Q: The target is DNA topoisomerase III from Campylobacterales, possibly a single domain of it: MQKLTNFKKNKGNEMAITCPNCKKGTLKKGEKMVYCSEYKPTKNGDKWTNEGSCDFRIMFDQSKIFGKNLTPADIKNIVDGGTIENGQKKLSLDLDNKDFFVKIEKEEDEDL

The starting design is a 66-residue minibinder: SERIEQFLAQLETVLEDPELKNSPEGKKAYNIYQRFKEAQKKGENIEELFKELKQAFMGLEAAMMN

Predicted complex (target, then binder):
């Protein structure tokens, strides 16, 4: 039985990954970022507020500090506790960084 | 600070996309960003502008979630 279901039409582009921050939502893939299904920025008058229960999100484009873009596979990797490398830089999940949710570390070579 | 630098890097990346920069949310964010950079260059207090930037960035994030 073939479920070539084009009804995987990505209604919200779910990644089948439980959000690591709230552990209840699922991660959705947008064009430029991954975000938790419970992140719900809402405009009230001239102000934006999150009316959801979670604020987890990560941009794919990490070029300015990390030096390259992340893929959906990279997101799964760091959610699973892994690390992405670019030269001497390492990127990993950081749930305590509430603005960015990743940390970028550079290995220093002080003995050169 | 390092946290402000990380935030500005993300904002600058988003504003390099002309469709986002020219959106209503992007125009607001760019205006505040320019005021922030000018205040930072002059050594003026940036705390209120940084709060405004975070508000504007949430609007940009909403635009990117479509």
């Amino acid at each position: 039985m073939q479920k070539l279901t084009n009804f995987k039409k990505n209604k919200g582009n779910e990644m089948a990954i439980t959000c690591p921050n709230c552990k209840k939502g699922t991660l959705k893939k947008g064009e430029k970022m991954v975000y938790c299904s419970e992140y719900k920025p809402t405009k009230n008058g001239d102000k934006w507020t999150n009316e959801g229960s979670c604020d987890f999100r990560i941009m794919f484009d990490q070029s300015k500090i990390f030096g390259k873009n992340l893929t959906p596979a990279d997101i799964k990797n760091i959610v699973d506790g892994g690390t992405i490398e670019n030269g001497q830089k390492k990127l990993s999940l950081d749930l305590d960084n509430k603005d960015f949710f990743v940390k970028i570390e550079k290995e220093e070579d002080e003995d050169l | 600070s390092e946290r402000i630098e990380q935030f500005l890097a993300q904002l600058e990346t988003v504003l390099e996309d002309p469709e986002l920069k020219n959106s209503p949310e992007g125009k607001k964010a760019y205006n505040i960003y320019q005021r922030f950079k000018e205040a930072q260059k002059k050594g003026e207090n940036i705390e209120e502008l940084f709060k405004e930037l975070k508000q504007a960035f949430m609007g940009l994030e909403a635009a990117m979630m479509n």

How does it sit?

A: All structures and outcomes here are computed predictions, with no binding measurements behind them. The binder's first helix lies against target Met59, Lys64, Ile65 and Phe100, and its fourth against target Met33, Tyr35, Tyr39, Pro41 and Trp48. Binder Arg3, Glu16, Asp17 and Glu61 form salt bridges to target Asp99, Lys64, Lys32 and Arg57, respectively.

Q: What happens when binder threonine 13 goes to aspartate and glutamate 25 to leucine?

A: The predicted effect is negative. In the first helix, Asp13 loses threonine's contact with target Met59 and puts a negative charge near target Asp61, so repulsion is a plausible cause. Position 25 only grazes target Trp48 either way. The starting design remains the incumbent, the best so far, on which each mutant is built.

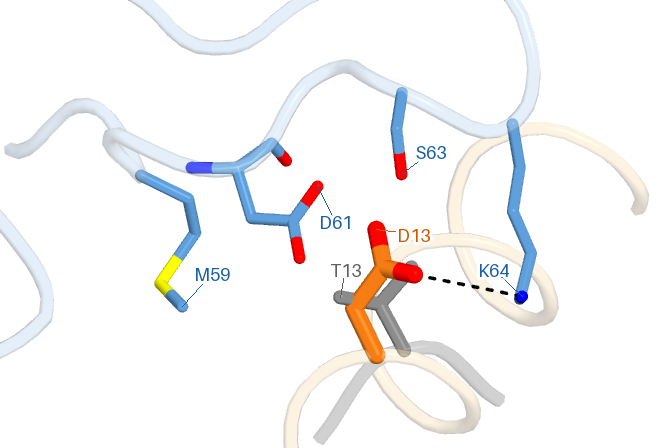
Threonine 13 to aspartate near target Met59, Asp61 and Lys64, with the old side chain gray, the new one orange and target residues blue. In every panel, a dashed line is a polar contact in that particular model; only those that persist from model to model count as bonds in the text.

Q: And aspartate 17 to glutamate with glutamate 61 to aspartate?

A: The predicted effect is neutral, so the incumbent stays. Both acids keep their salt bridges, and binder Asp61 still hydrogen-bonds to target Tyr39. These sites seem to tolerate a change in length when the charge is preserved.

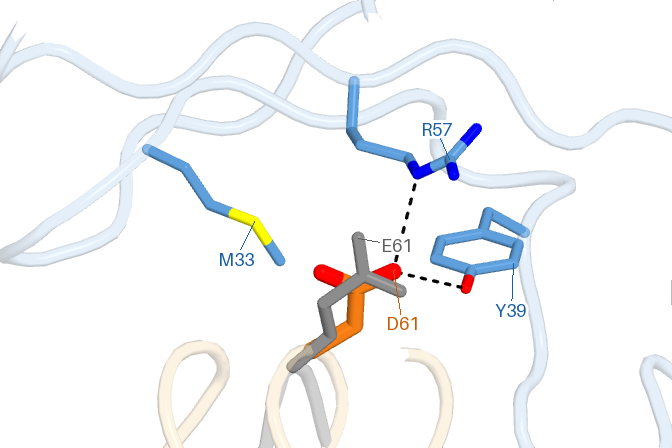
Glutamate 61 to aspartate beside target Met33, Tyr39 and Arg57.

Q: What about arginine 3 to glycine?

A: The prediction is essentially unchanged, and arginine stays. Glycine gives up the salt bridge to target Asp99, which suggests that this pairing near the binder's tip contributes little.

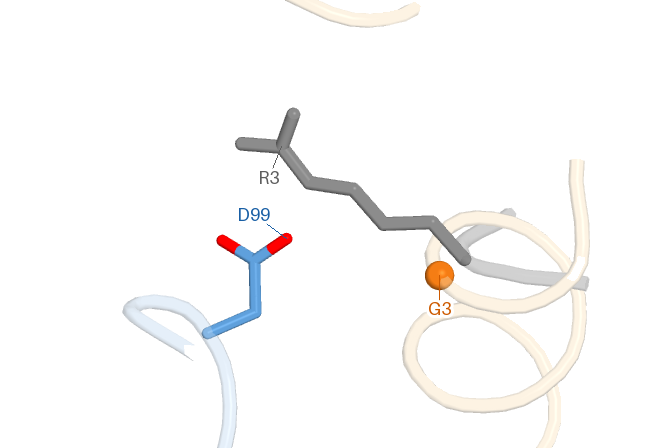
Arginine 3 to glycine near target Asp99.

Q: Phenylalanine 7 to methionine, together with glutamate 19 to lysine?

A: Here the predicted effect is positive, and this mutant becomes the incumbent. Phenylalanine had no steady target contact, whereas flexible Met7 reaches target Phe100. Binder Glu5 also gains contact with target Ile65, and Gln6 a hydrogen bond to target Asn97. Position 19, in the second helix, makes no steady contact before or after. Better nonpolar packing may explain the gain, though neither replacement is isolated.

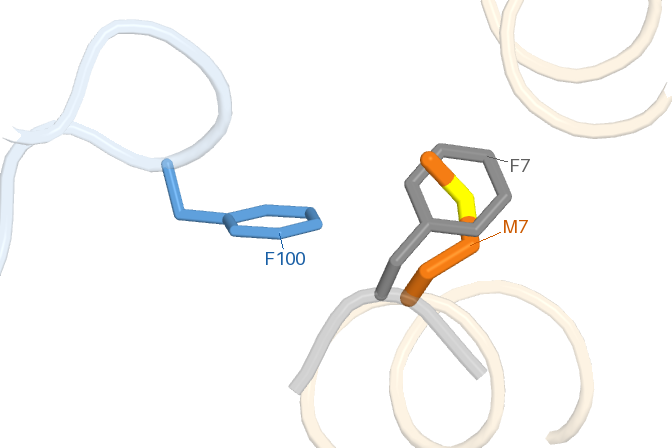
Phenylalanine 7 to methionine beside target Phe100.

Q: How does glutamine 55 to asparagine fare?

A: Its predicted effect is positive, and Asn55 joins the incumbent. This fourth-helix amide keeps its packing and hydrogen bond to target Trp48, the latter through the target's backbone, and adds contact with target Lys47. The shorter side chain probably fits this strand more snugly.

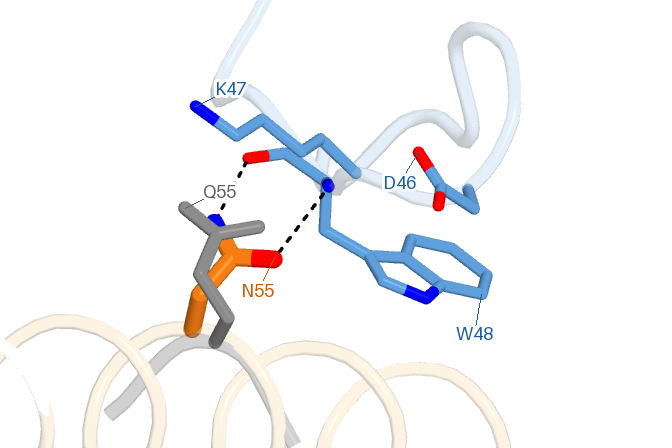
Glutamine 55 to asparagine beside target Asp46, Lys47 and Trp48.

Q: Alanine 9 to glutamate, with glutamate 25 to aspartate?

A: The predicted effect is negative, and both are dropped. Position 9 still rests against target Lys64 and Ile65, and position 25, in the third helix, still only brushes target Trp48. The contacts offer no clear explanation.

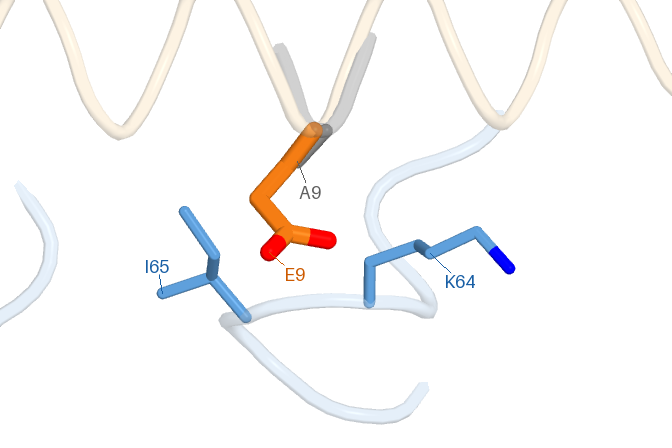
Alanine 9 to glutamate beside target Lys64 and Ile65.

Q: What comes of glutamine 6 to lysine and glutamate 61 to proline?

A: A strongly negative predicted effect, so the incumbent stands. Lys6 keeps its contacts with target Ile65 and Phe100 but switches its hydrogen bond from target Asn97 to Gln62. Pro61 touches only target Met33, losing the hydrogen bond to Tyr39 and the salt bridge to Arg57. That loss is the likelier cause, and proline may also strain the helix.

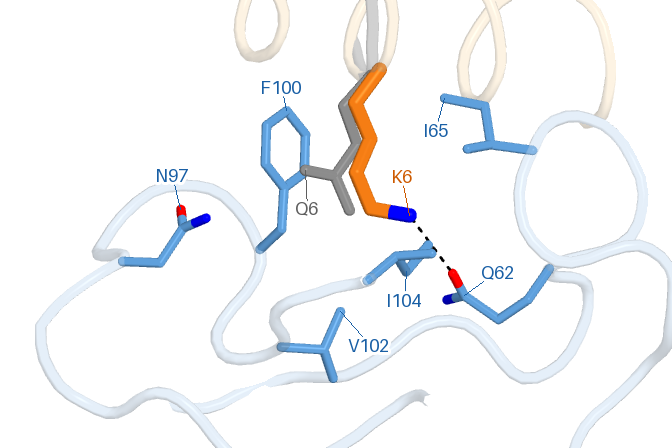
Glutamine 6 to lysine among target Gln62, Ile65, Asn97 and Phe100.

Q: Glutamate 16 to aspartate, plus alanine 62 to isoleucine?

A: The predicted effect is neutral, and neither is kept. Asp16 retains the salt bridge to target Lys64, while Ile62 meets target Pro41 and Trp48 just as alanine did. The added bulk brings no evident benefit.

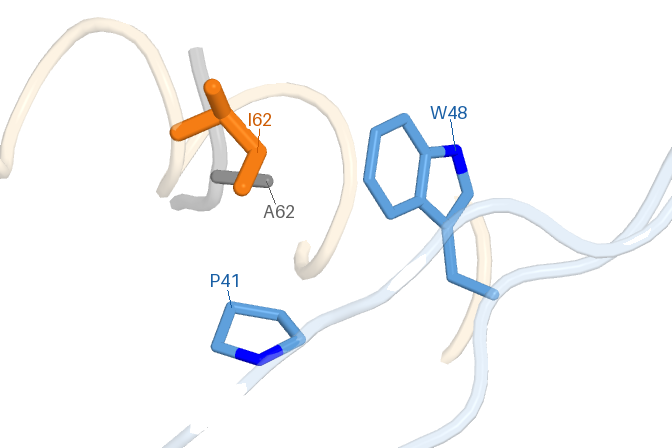
Alanine 62 to isoleucine against target Pro41 and Trp48.

Q: And glutamine 10 to leucine with methionine 58 to arginine?

A: This mutant is predicted to be level with the incumbent, which stays. Leu10 preserves contact with target Met59 and Phe100. Arg58 keeps methionine's packing on target Pro41, Trp48 and Thr49, adding a hydrogen bond to target Tyr39 and a salt bridge to target Asp55. It also approaches target Arg57, where repulsion may cancel those gains.

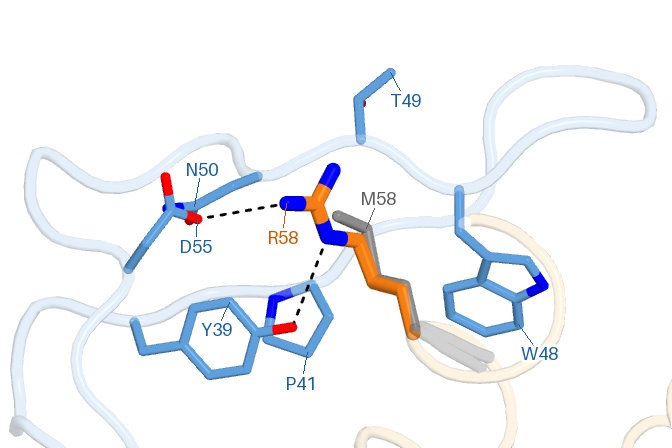
Methionine 58 to arginine among target Tyr39, Pro41, Trp48 and Asp55.

Q: What if alanine 9 goes to tyrosine and aspartate 17 to tyrosine?

A: The predicted effect is negative, and both are discarded. In the loop, Tyr17 trades the salt bridge to target Lys32 for a hydrogen bond to target Asp61, perhaps a poor exchange. Tyr9 finds no partners beyond target Lys64 and Ile65. Both larger residues tried at 9 appear in losing mutants, though never alone.

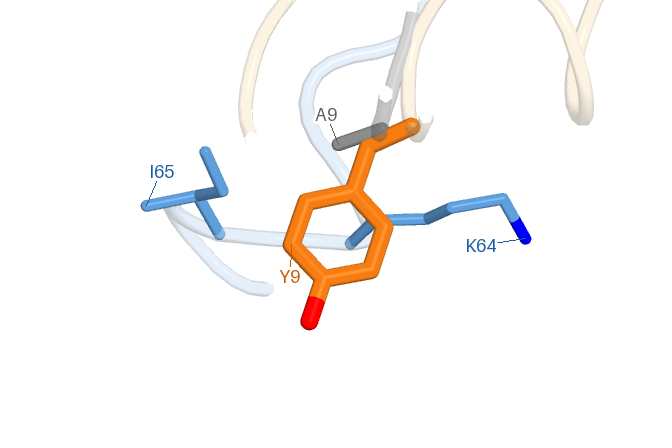
Alanine 9 to tyrosine beside target Lys64 and Ile65.

Q: Glutamate 12 to glutamine, with asparagine 55 to tyrosine?

A: For this pair the predicted effect is negative, leaving the incumbent in place. Position 12 only skims target Lys64 in either form. Tyr55 loses the backbone hydrogen bond to target Trp48 and the contact with Lys47, suggesting that a large ring cannot stand in for the small amide.

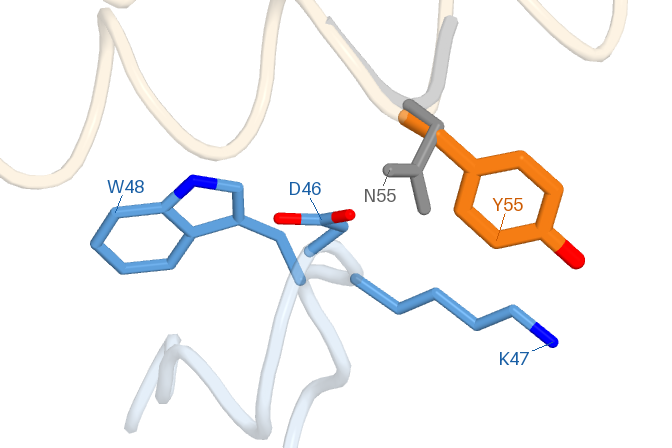
Asparagine 55 to tyrosine near target Asp46, Lys47 and Trp48.

Q: How about asparagine 55 to glutamine and methionine 65 to tyrosine?

A: The predicted effect is negative, so neither is adopted. Gln55 keeps the hydrogen bond but loses packing on target Lys47 and Trp48, undoing an earlier gain. Tyr65, at the end of the fourth helix, contacts target Met33, Tyr35 and Pro41 but misses Tyr39. The reversal at 55 could account for the decline by itself.

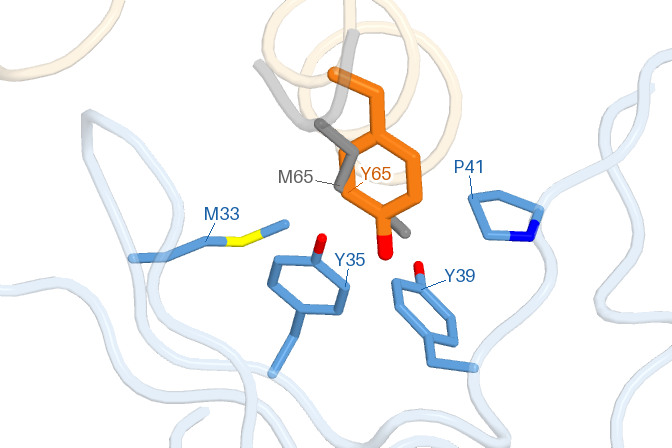
Methionine 65 to tyrosine among target Met33, Tyr35, Tyr39 and Pro41.

Q: Glutamine 6 to methionine, alongside alanine 62 to proline?

A: The predicted effect is positive, making this the incumbent. Met6 gives up the hydrogen bond to target Asn97 but adds Ile104 to its contacts with target Ile65 and Phe100, a greasy patch that suits methionine. Pro62 stays against target Pro41 and Trp48, while binder Met58 gains target Tyr39 and Asn50. Either replacement could be responsible.

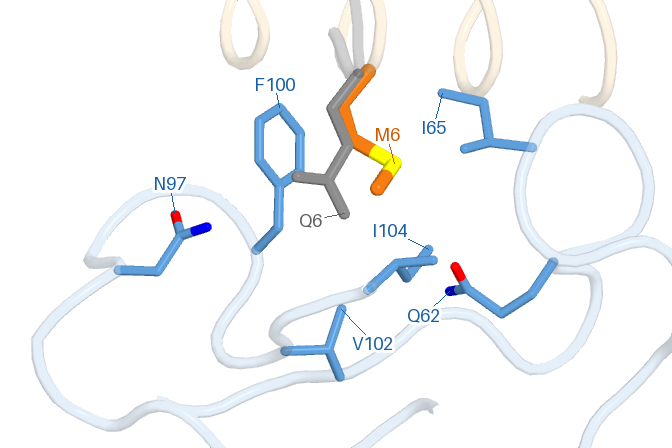
Glutamine 6 to methionine among target Ile65, Asn97, Phe100 and Ile104.

Q: Proline 62 to glutamine, with methionine 65 to arginine?

A: The predicted effect is strongly negative, and the incumbent holds. Gln62 still touches target Pro41 and Trp48. Arg65 loses packing on target Tyr39 and a backbone hydrogen bond to Tyr35, though it bonds to the backbone of Tyr39. Both put polar groups on a largely nonpolar surface, which may be costly.

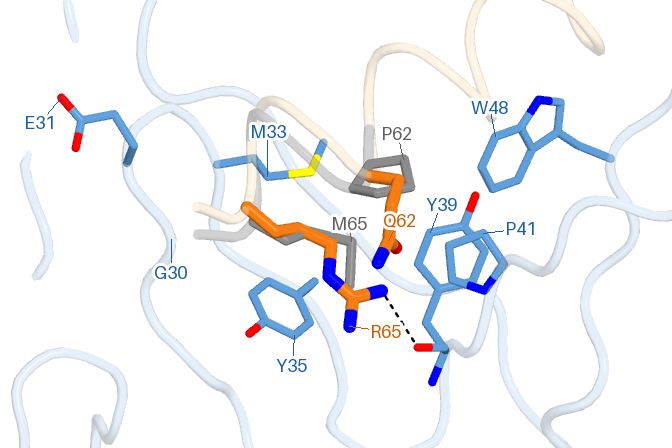
Proline 62 to glutamine and methionine 65 to arginine near target Met33, Tyr35, Tyr39, Pro41 and Trp48.

Q: What does methionine 64 to leucine do?

A: The predicted effect is negligible, and methionine stays. Leucine preserves packing on target Lys32, Met33 and Met59 and backbone hydrogen bonds with target Glu31 and Lys32, adding one with Met33. Binder Asp17 and Leu20 lose their packing on Lys32, perhaps offsetting that.

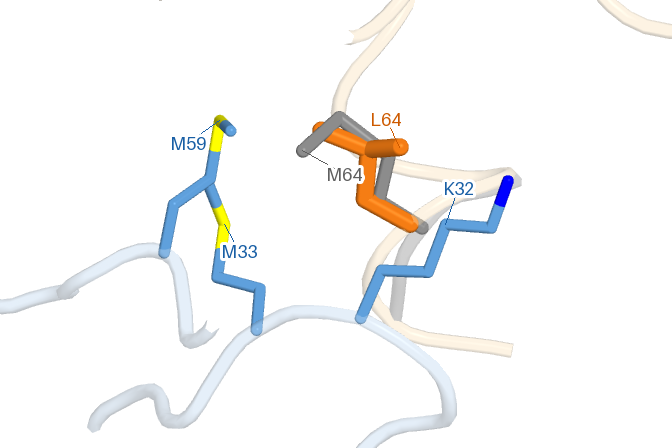
Methionine 64 to leucine beside target Lys32, Met33 and Met59.

Q: And lysine 51 to glutamate?

A: The predicted effect is neutral, so lysine remains. Neither side chain makes steady contact from this fourth-helix position, which probably explains why reversing the charge matters so little.

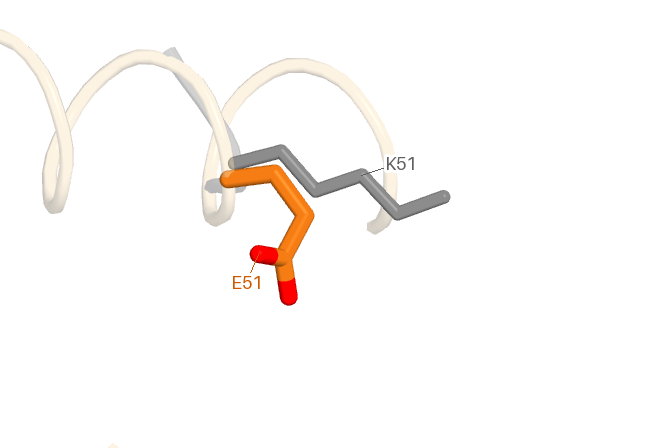
Lysine 51 to glutamate, with no target residue close enough to draw.

Q: Which design is best overall?

A: The one carrying Met6, Met7, Lys19, Asn55 and Pro62. It is predicted to be far better than the start, with a confidently modelled interface.

Its sequence is: SERIEMMLAQLETVLEDPKLKNSPEGKKAYNIYQRFKEAQKKGENIEELFKELKNAFMGLEPAMMN

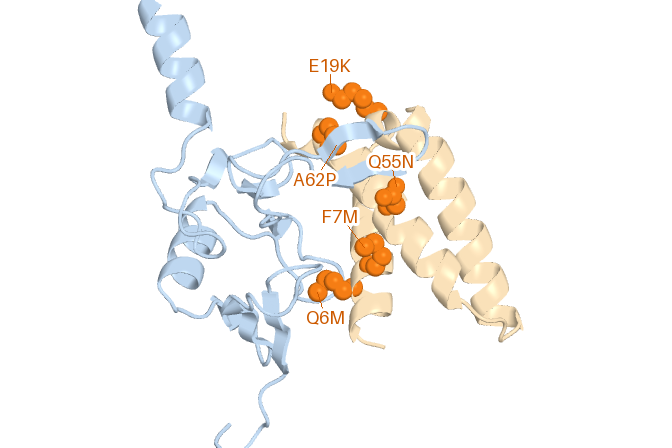
The final complex, with the target pale blue, the binder pale orange and side chains that differ from the start as orange spheres.

Q: What does this target want from a binder?

A: The predictions favor nonpolar packing on two patches. On the first helix, methionines at 6 and 7 together cover target Ile65, Phe100 and Ile104. On the fourth, Met58, Pro62 and Met65 cover the surface around target Tyr35, Tyr39, Pro41 and Trp48, while methionine or leucine at 64 meets target Met33 and Met59.

Among polar contacts, they favor asparagine at 55 for the backbone of target Trp48, and acids at binder 16, 17 and 61 for target Lys64, Lys32 and Arg57. Positions 3 and 51 appear permissive.

The predictions disfavor an acid at 13, larger residues at 9 or 55, loss of the acid at 17 or 61, and polar side chains at 62 and 65. Most of these warnings come from paired replacements, so the blame on any one position is an inference.